# Fitting an antibody to an acidic helix of CD630_12860

A glutamate partway along an acidic helix sits in the thick of this binding site, touched by arginine and valine side chains of the starting antibody. It belongs to the target, the UPF0473 protein CD630_12860 from Clostridioides difficile. Every structure and effect on binding described here is a prediction model's plausible guess, and none has been measured.

Target sequence: MEENIINLIDENGVESQFEIILTLEAEGKEYAILMPLDDEEAEEALIFRIDEDEEGEILIPLESDEEYETVVAVYTAIMEEEGLNYDEDESNGLN

Starting antibody Fv: VH: EVQLVQSGAEVKKPGESLKISCKGSGYSSTNLVIGWVRQMPGKGLEWMGIIIISESLTRYSPSFQGQVTISADKSITTAYLQWSSLKASDTAMYYCARIRRDYDYVTAHWGQGTLVTVSS VL: DIVMTQTPLSSPVTLGQPASISCRSSQSLKDIFGKVFLYWLQQRPGQPPRLLIYEISKRYSGVPDRFSGSGAGTDFTLKISRVEAEDVGVYYCMQDVQLPWTFGGGTKVEIK

In silico complex, binder last:
Amino acid sequence: MEENIINLIDENGVESQFEIILTLEAEGKEYAILMPLDDEEAEEALIFRIDEDEEGEILIPLESDEEYETVVAVYTAIMEEEGLNYDEDESNGLN
Amino acid sequence: EVQLVQSGAEVKKPGESLKISCKGSGYSSTNLVIGWVRQMPGKGLEWMGIIIISESLTRYSPSFQGQVTISADKSITTAYLQWSSLKASDTAMYYCARIRRDYDYVTAHWGQGTLVTVSS
Amino acid sequence: DIVMTQTPLSSPVTLGQPASISCRSSQSLKDIFGKVFLYWLQQRPGQPPRLLIYEISKRYSGVPDRFSGSGAGTDFTLKISRVEAEDVGVYYCMQDVQLPWTFGGGTKVEIK
């Protein structure tokens, strides 16, 4: 639970907490989807690729629009399969 | 030029099998997300399902689950839509479509359509 | 499933006059990445659909500026400022924010 919480620092030096809400594989690479944990309404998930260096796993930006498309498509399929889509009359948000 | 090219029109009898194709041409990558859409004569558009070609991952509309099979051949950048036993009610136009989203823009391509006629 | 409700079903217009098409979604079309997945498609007689508008108001490449989209919340509008003969066809709103993809029922634009 706490192992899925990370801190990111923006371009202004402001630290924010994120939760890794999902990891997924596409084309033999791993990806993490990060949701902000702060109680502000700044609320857009981020996508990073998980790579490995000599010191362990690192998060790097996506390299192409095709990579973005594939990750979003896989995410959408996972949400549909697991019944986690948002419904107006229900809160089906990700934990 | 980037385009989706579908196989030609088919005339079939009830109970026969059919596999129609949608080939991506001019793409720099074989990784495509292809949706299949049905249009019954004089009717609107109905999503049948998608395939993420690189992952061989499919999802179906509840209305079409168990009615058709969506598959792909990554080596030739081709998606397929397939029936094991056609019904007269399968008479329709079938489109493949790709709506590619990136950070800043969208690219869309629709195949020309494959007319399937099922009658005795 | 997200229901897309489109009105009117038919829109006969005089050449050079405006047309307006409404679409309502049963829920928000904004995904967790901050994008809004509302599209407008045009299907001319005997042709496949083509994309006109994405993300509510962004015109797709090659689409004339007489086509415009707007909307807020779950209510969306496609406008054609001056209808031309080539604009005859059926127009659909569509979402792909979640599976299944869903379409509006279509609006037939025709010259009266």
């Amino acid at each position: 639970m706490e192992e899925n919480i990370i801190n990111l620092i923006d371009e202004n030096g402001v630290e924010s907490q994120f939760e890794i809400i999902l990891t997924l594989e596409a084309e033999g690479k791993e990806y993490a989807i990060l949701m902000p944990l702060d109680d502000e309404e700044a609320e857009e998930a981020l996508i990073f690729r998980i790579d490995e260096d000599e010191e362990g796993e690192i998060l790097i930006p996506l390299e192409s629009d095709e990579e973005y498309e594939t990750v979003v498509a896989v995410y959408t399929a996972i949400m549909e399969e697991e019944g986690l889509n948002y419904d107006e009359d229900e809160s089906n948000g990700l934990n | 030029e980037v385009q989706l090219v579908q196989s030609g029109a088919e005339v079939k009898k009830p109970g026969e099998s059919l596999k129609i194709s949608c080939k991506g041409s001019g793409y720099s990558s074989t990784n495509l997300v292809i949706g299949w859409v049905r249009q019954m004569p004089g009717k609107g558009l109905e999503w049948m399902g998608i395939i993420i070609i690189s992952e061989s991952l499919t999802r179906y509309s509840p209305s079409f689950q168990g009615q058709v099979t969506i598959s792909a051949d990554k080596s030739i950048t081709t998606a397929y839509l397939q029936w094991s036993s056609l019904k007269a009610s399968d008479t329709a136009m079938y489109y493949c479509a790709r709506i590619r989203r990136d950070y800043d823009y969208v690219t869309a391509h629709w195949g020309q359509g494959t007319l399937v006629t099922v009658s005795s | 499933d997200i229901v897309m409700t489109q009105t009117p079903l038919s829109s006969p217009v005089t050449l050079g006059q405006p047309a307006s098409i409404s679409c309502r979604s049963s829920q928000s079309l904004k995904d967790i990445f901050g994008k809004v997945f509302l599209y407008w498609l045009q299907q001319r007689p005997g042709q496949p659909p083509r994309l006109l508008i994405y993300e509510i108001s962004k015109r797709y490449s090659g689409v004339p500026d007489r086509f415009s989209g707007s909307g807020a919340g779950t209510d969306f509008t496609l406008k054609i400022s001056r209808v031309e003969a080539e604009d005859v066809g059926v127009y659909y709103c569509m979402q792909d924010v979640q599976l299944p993809w869903t379409f509006g029922g279509g609006t037939k634009v025709e010259i009266k």

Antibody residues carry H: or L: for the heavy or light chain, and target residues have no prefix. Numbering is sequential along each chain. Each mutant is built on, and compared with, the best design so far, called the reference.

1. H:D102G removes an aspartate in CDR-H3 that rests against the target's D65, acid beside acid. The replacement is predicted to impair binding, so the starting design remains the reference. Glycine only grazes D65 and Y68, while H:V33 loses E69 and A73, and L:F33 loses Y75. In this loop sequence, the lost packing may outweigh any relief from charge repulsion.

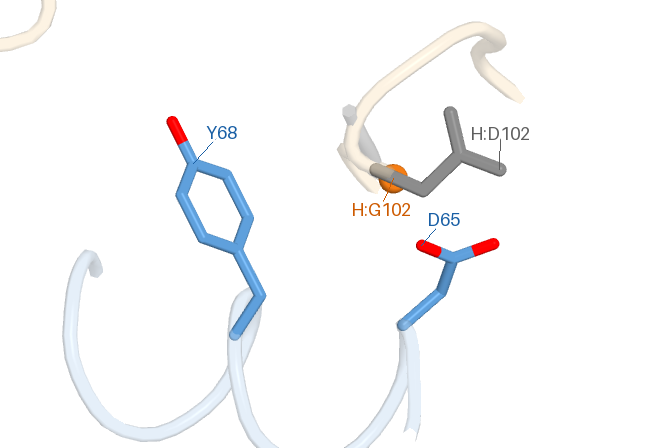
H:D102G near D65 and Y68, with the old side chain in gray, the new residue in orange and target residues in blue. In every panel, a dashed line is a polar contact in that particular model; the text goes by what most predictions agree on, which may be fewer bonds.

2. H:R98F puts phenylalanine in place of a CDR-H3 arginine that forms a salt bridge with E69. Predicted binding is essentially unchanged, and the mutant is set aside. The ring hardly reaches E69, but H:Y27 picks up a hydrogen bond to that glutamate, which may compensate for the missing bridge.

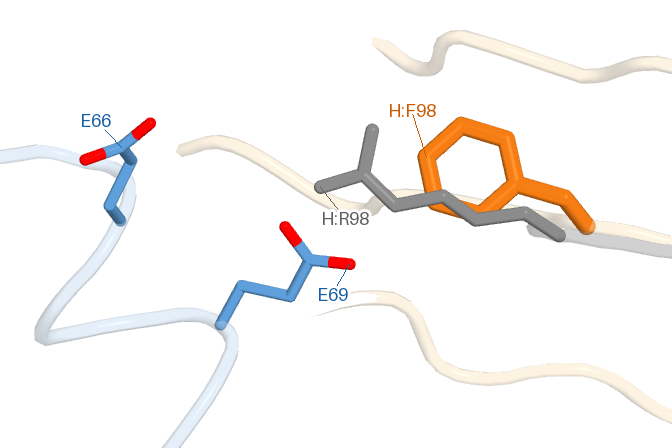
H:R98F with target residues E66 and E69.

3. H:E55L, H:R98Y and H:D102F trade charges for more hydrophobic side chains. In the reference, H:E55 in CDR-H2 lies against A26 and hydrogen-bonds to the E27 backbone, H:R98 pairs with E69, and H:D102 touches D65. The combination is predicted to be strongly deleterious and is dropped. The antibody can no longer be placed reliably. Stripping polar groups from so polar an interface may be the cause, but no single replacement can be blamed.

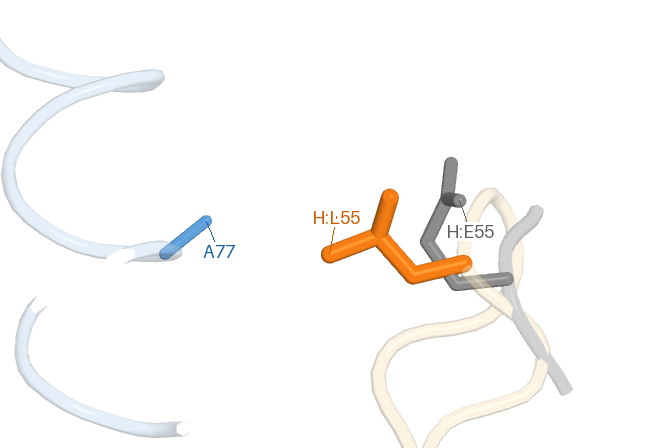
H:E55L and target residue A77, with the old binder overlaid on the new pose.

4. H:D102K reverses the charge beside D65, and L:Q98F replaces a CDR-L3 glutamine that leans on N85. Predicted binding is sharply reduced, leaving the reference as it is. Lysine beside an aspartate looks attractive on paper, but the modelled arrangement is too uncertain to show what either new residue does.

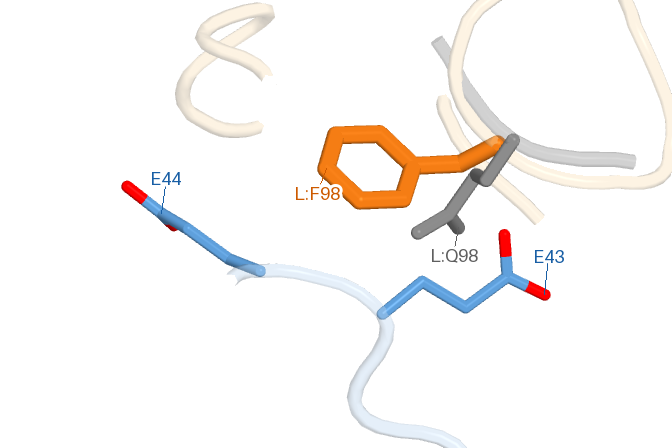
L:Q98F with target residues E43 and E44, the old binder superimposed on the new pose.

5. H:N31S shortens a CDR-H1 asparagine that hydrogen-bonds to E27 and T70. The change is predicted to be neutral and is not kept. Serine holds on to E27 but lets go of T70, and elsewhere H:R59 loses its bridge to E81. A new hydrogen bond from H:S54 to E27 may help balance those losses.

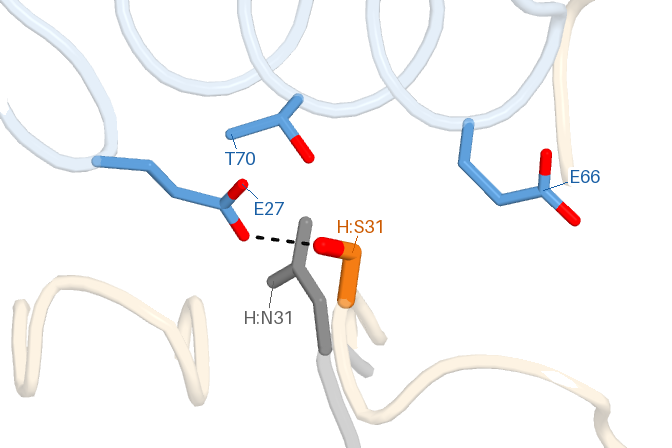
H:N31S among target residues E27, E66 and T70.

6. H:N31L removes the same hydrogen-bonding asparagine, while H:R100D replaces a CDR-H3 arginine that bridges to E66 and lies against E69. Predicted binding stays about level, and the reference stands. Leucine finds no lasting partner, and the aspartate sits against E69 despite their like charges. New contacts with E66 from H:S28 and H:L32 possibly make up the difference.

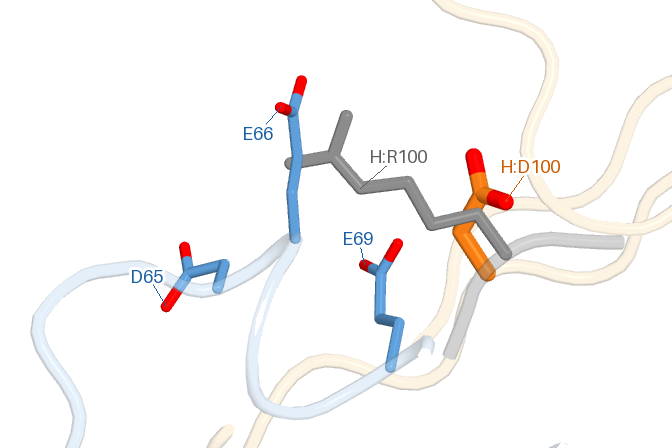
H:R100D with target residues D65, E66 and E69.

7. H:R101N and H:D104E alter CDR-H3, and L:K30R alters CDR-L1. H:R101 only brushes D65, Y68, E69 and V72, and the other two make no consistent contact. The mutant is predicted to improve binding slightly and becomes the reference. L:R30 forms a salt bridge with E44, H:N101 skims Y68, and H:E104 stays out of contact. Next door, H:R100 gains a bridge to E69. Arginine's reach toward E44 is a plausible contributor, though the three replacements are not tested separately.

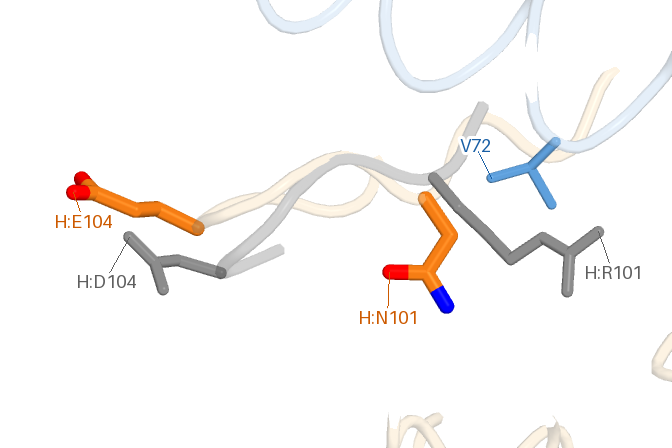
H:R101N and H:D104E with target residue V72.

8. H:Y103R replaces a CDR-H3 tyrosine that sits against Y68. The result is slightly superior by the score, so the arginine is carried forward. It too lies against Y68, and no salt bridge appears at this stage. Its long side chain may preserve the packing while bringing positive charge to an acidic neighbourhood.

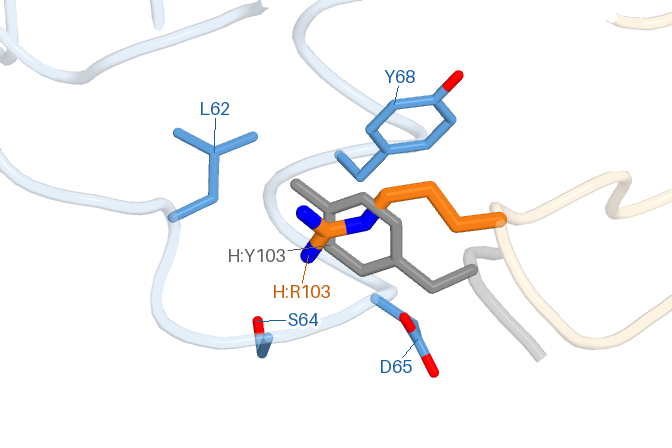
H:Y103R with target residues L62, S64, D65 and Y68.

9. H:R100E reverses the charge of the arginine now paired with E69, and L:F37H changes a CDR-L1 residue with no regular target contact. Together they are predicted to be slightly beneficial, and both enter the reference. The glutamate rests against the like-charged E69, the histidine finds no partner, and L:F33 loses Y75. These contacts do not explain the gain.

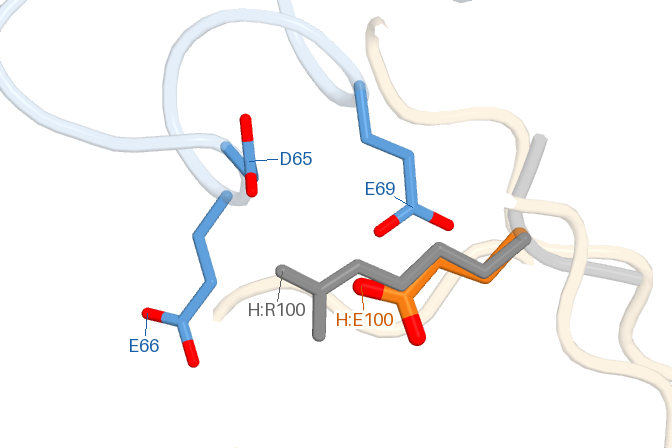
H:R100E with target residues D65, E66 and E69.

10. H:T30R enlarges a CDR-H1 threonine that just grazes E27. It comes with H:R59M in CDR-H2, where the arginine bridges to E80 and E81, lies along A77 and E81, and hydrogen-bonds to the A77 backbone. The pair is predicted to destabilize the complex greatly and is discarded. H:R30 gains a salt bridge with E27, while methionine touches A77 and E80 without any of arginine's polar bonds. Losing those bonds is a likely cost, although H:V33 and H:I52 also lose some packing and H:T30R may share responsibility.

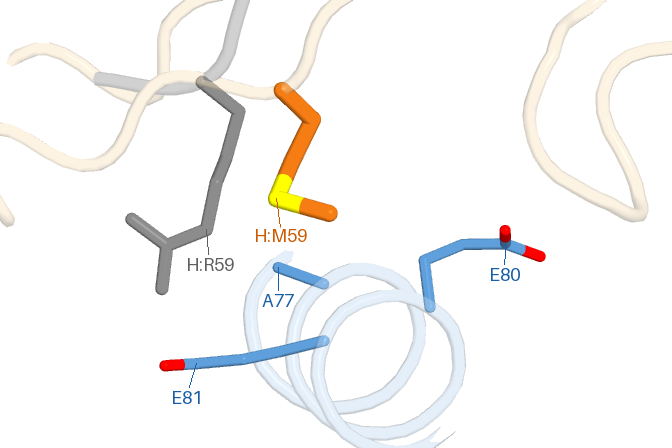
H:R59M with target residues A77, E80 and E81.

11. H:S54N changes a CDR-H2 serine that rests on E27, and H:R59Y puts tyrosine where arginine engages A77, E80 and E81. This mutant is far inferior by the score, and the reference is retained. No trustworthy pose emerges from which to read contacts. As in the previous mutant, the positive charge facing E80 and E81 is gone, which suggests a shared cause without isolating it.

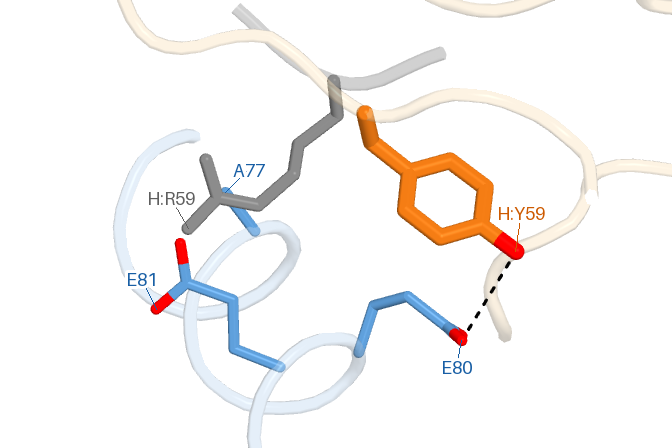
H:R59Y with target residues A77, E80 and E81.

12. H:S56D adds an acid at a CDR-H2 position that has no persistent contact with the target. Predicted binding is about the same, so the reference keeps its serine. L:F33 regains Y75, but the aspartate itself stays clear of the target, which probably explains why it is tolerated.

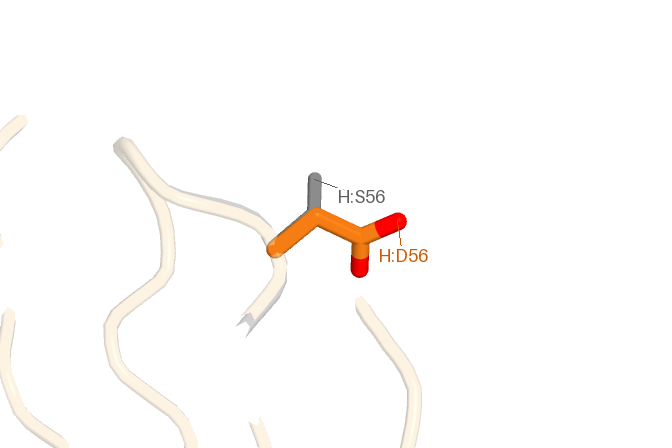
H:S56D, with no target residue near enough to draw.

13. H:N101S shortens a CDR-H3 residue that lightly touches Y68 and E69. Alongside it, L:I32F replaces a CDR-L1 isoleucine that nestles against A45 and Y75 and shares a backbone-to-backbone hydrogen bond with A45. The two are predicted to impair binding severely, and neither is kept. The antibody's placement becomes uncertain. A bulky ring may not fit where the backbones approach so closely, though an effect of the serine cannot be excluded.

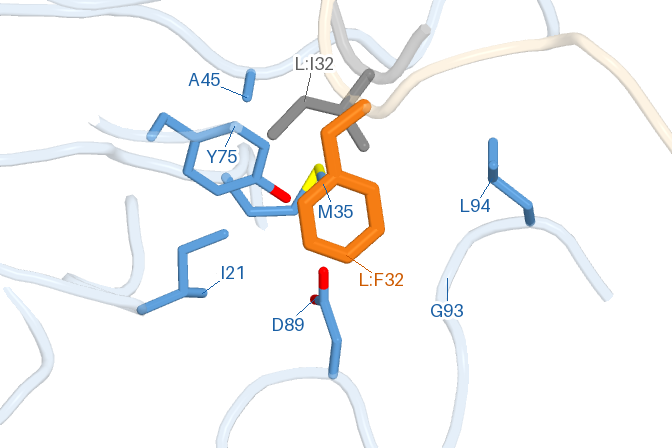
L:I32F with target residues including I21, M35, A45 and Y75.

14. H:S56D and H:D102G return together, replacing the serine that lacks a target partner and the aspartate that presses against D65. They are predicted to stabilize the complex slightly, and the mutant becomes the reference. H:D56 again makes no lasting contact, and glycine merely brushes Y68 and E69. H:N31 gains packing against E27, while H:E55 no longer holds its charge close to that acid. Since H:S56D alone is neutral, the glycine or the pairing seems responsible. Glycine is deleterious in the first mutant, so relieving repulsion at D65 may pay only in this altered setting, where its CDR-H3 neighbours have changed.

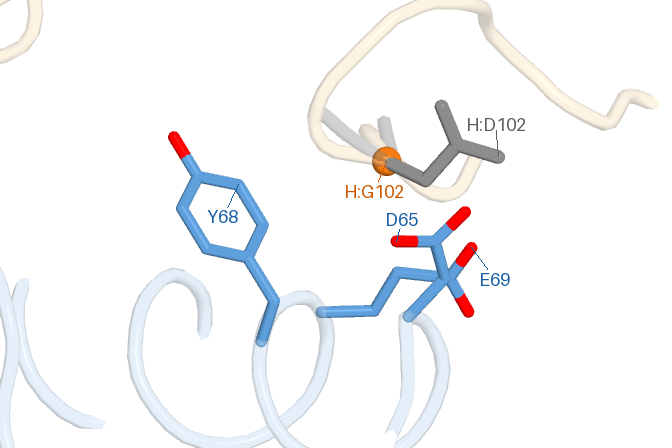
H:D102G with target residues D65, Y68 and E69.

15. H:E100R restores the original arginine where glutamate sits against E69. The replacement is predicted to be neutral, and the glutamate stays. Arginine forms salt bridges with E66 and E69, yet brings no clear advantage. Perhaps these pairings barely repay the cost of displacing water, which would fit the tolerance of both aspartate and glutamate here.

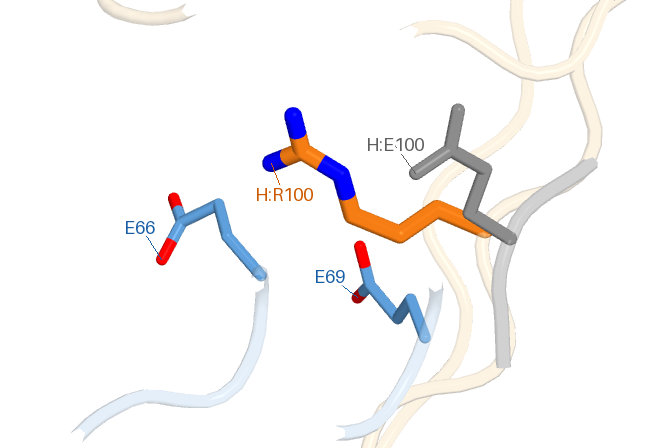
H:E100R with target residues E66 and E69.

The best design overall is mutant 14, which carries H:S56D, H:R100E, H:R101N, H:D102G, H:Y103R, H:D104E, L:K30R and L:F37H. Its small steps add up to a design far superior to the start by the score, with an interface predicted at moderate confidence.

Final sequence: VH: EVQLVQSGAEVKKPGESLKISCKGSGYSSTNLVIGWVRQMPGKGLEWMGIIIISEDLTRYSPSFQGQVTISADKSITTAYLQWSSLKASDTAMYYCARIENGREYVTAHWGQGTLVTVSS VL: DIVMTQTPLSSPVTLGQPASISCRSSQSLRDIFGKVHLYWLQQRPGQPPRLLIYEISKRYSGVPDRFSGSGAGTDFTLKISRVEAEDVGVYYCMQDVQLPWTFGGGTKVEIK

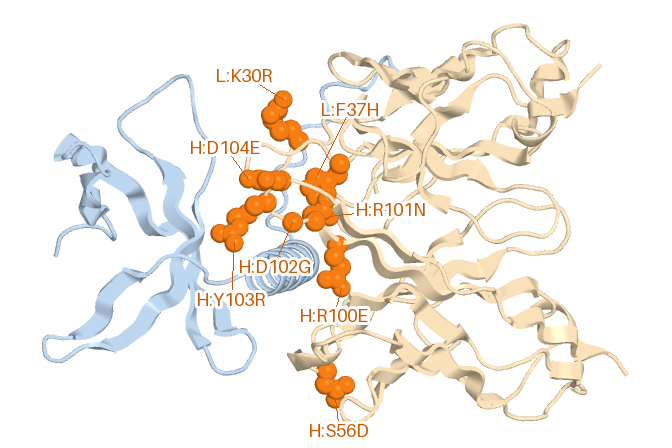
The whole final complex, with the target in pale blue, the binder in pale orange and side chains that differ from the start as orange spheres.

For this target, the predictions favor hydrophobic packing bordered by well-placed arginines. L:I32 fits against A45 and Y75, L:F33 meets I33, A45, I47 and V72, and H:V33, H:I52 and L:L99 line the helix at A73, V74 and T76. Polar residues at H:29, H:31, H:54 and H:55 attend to E66, T70 and the E27 loop. Many of these positions are never varied, so their roles rest on modelled contacts alone.

Arginine is favored at H:59, facing E81, and at H:103, where it lies on Y68 and bridges to D65 in the final model. It may also help at L:30, although the E44 bridge is not among the final contacts. Positive charge is not needed opposite every acid: near E69, H:98 tolerates phenylalanine and H:100 accepts either sign. Glycine at H:102 is favored only in the later background. The predictions argue against removing the H:59 arginine, enlarging L:I32, putting a large residue at H:102, or exchanging several charged contacts for hydrophobic ones at once, though each warning comes from mutants with more than one replacement.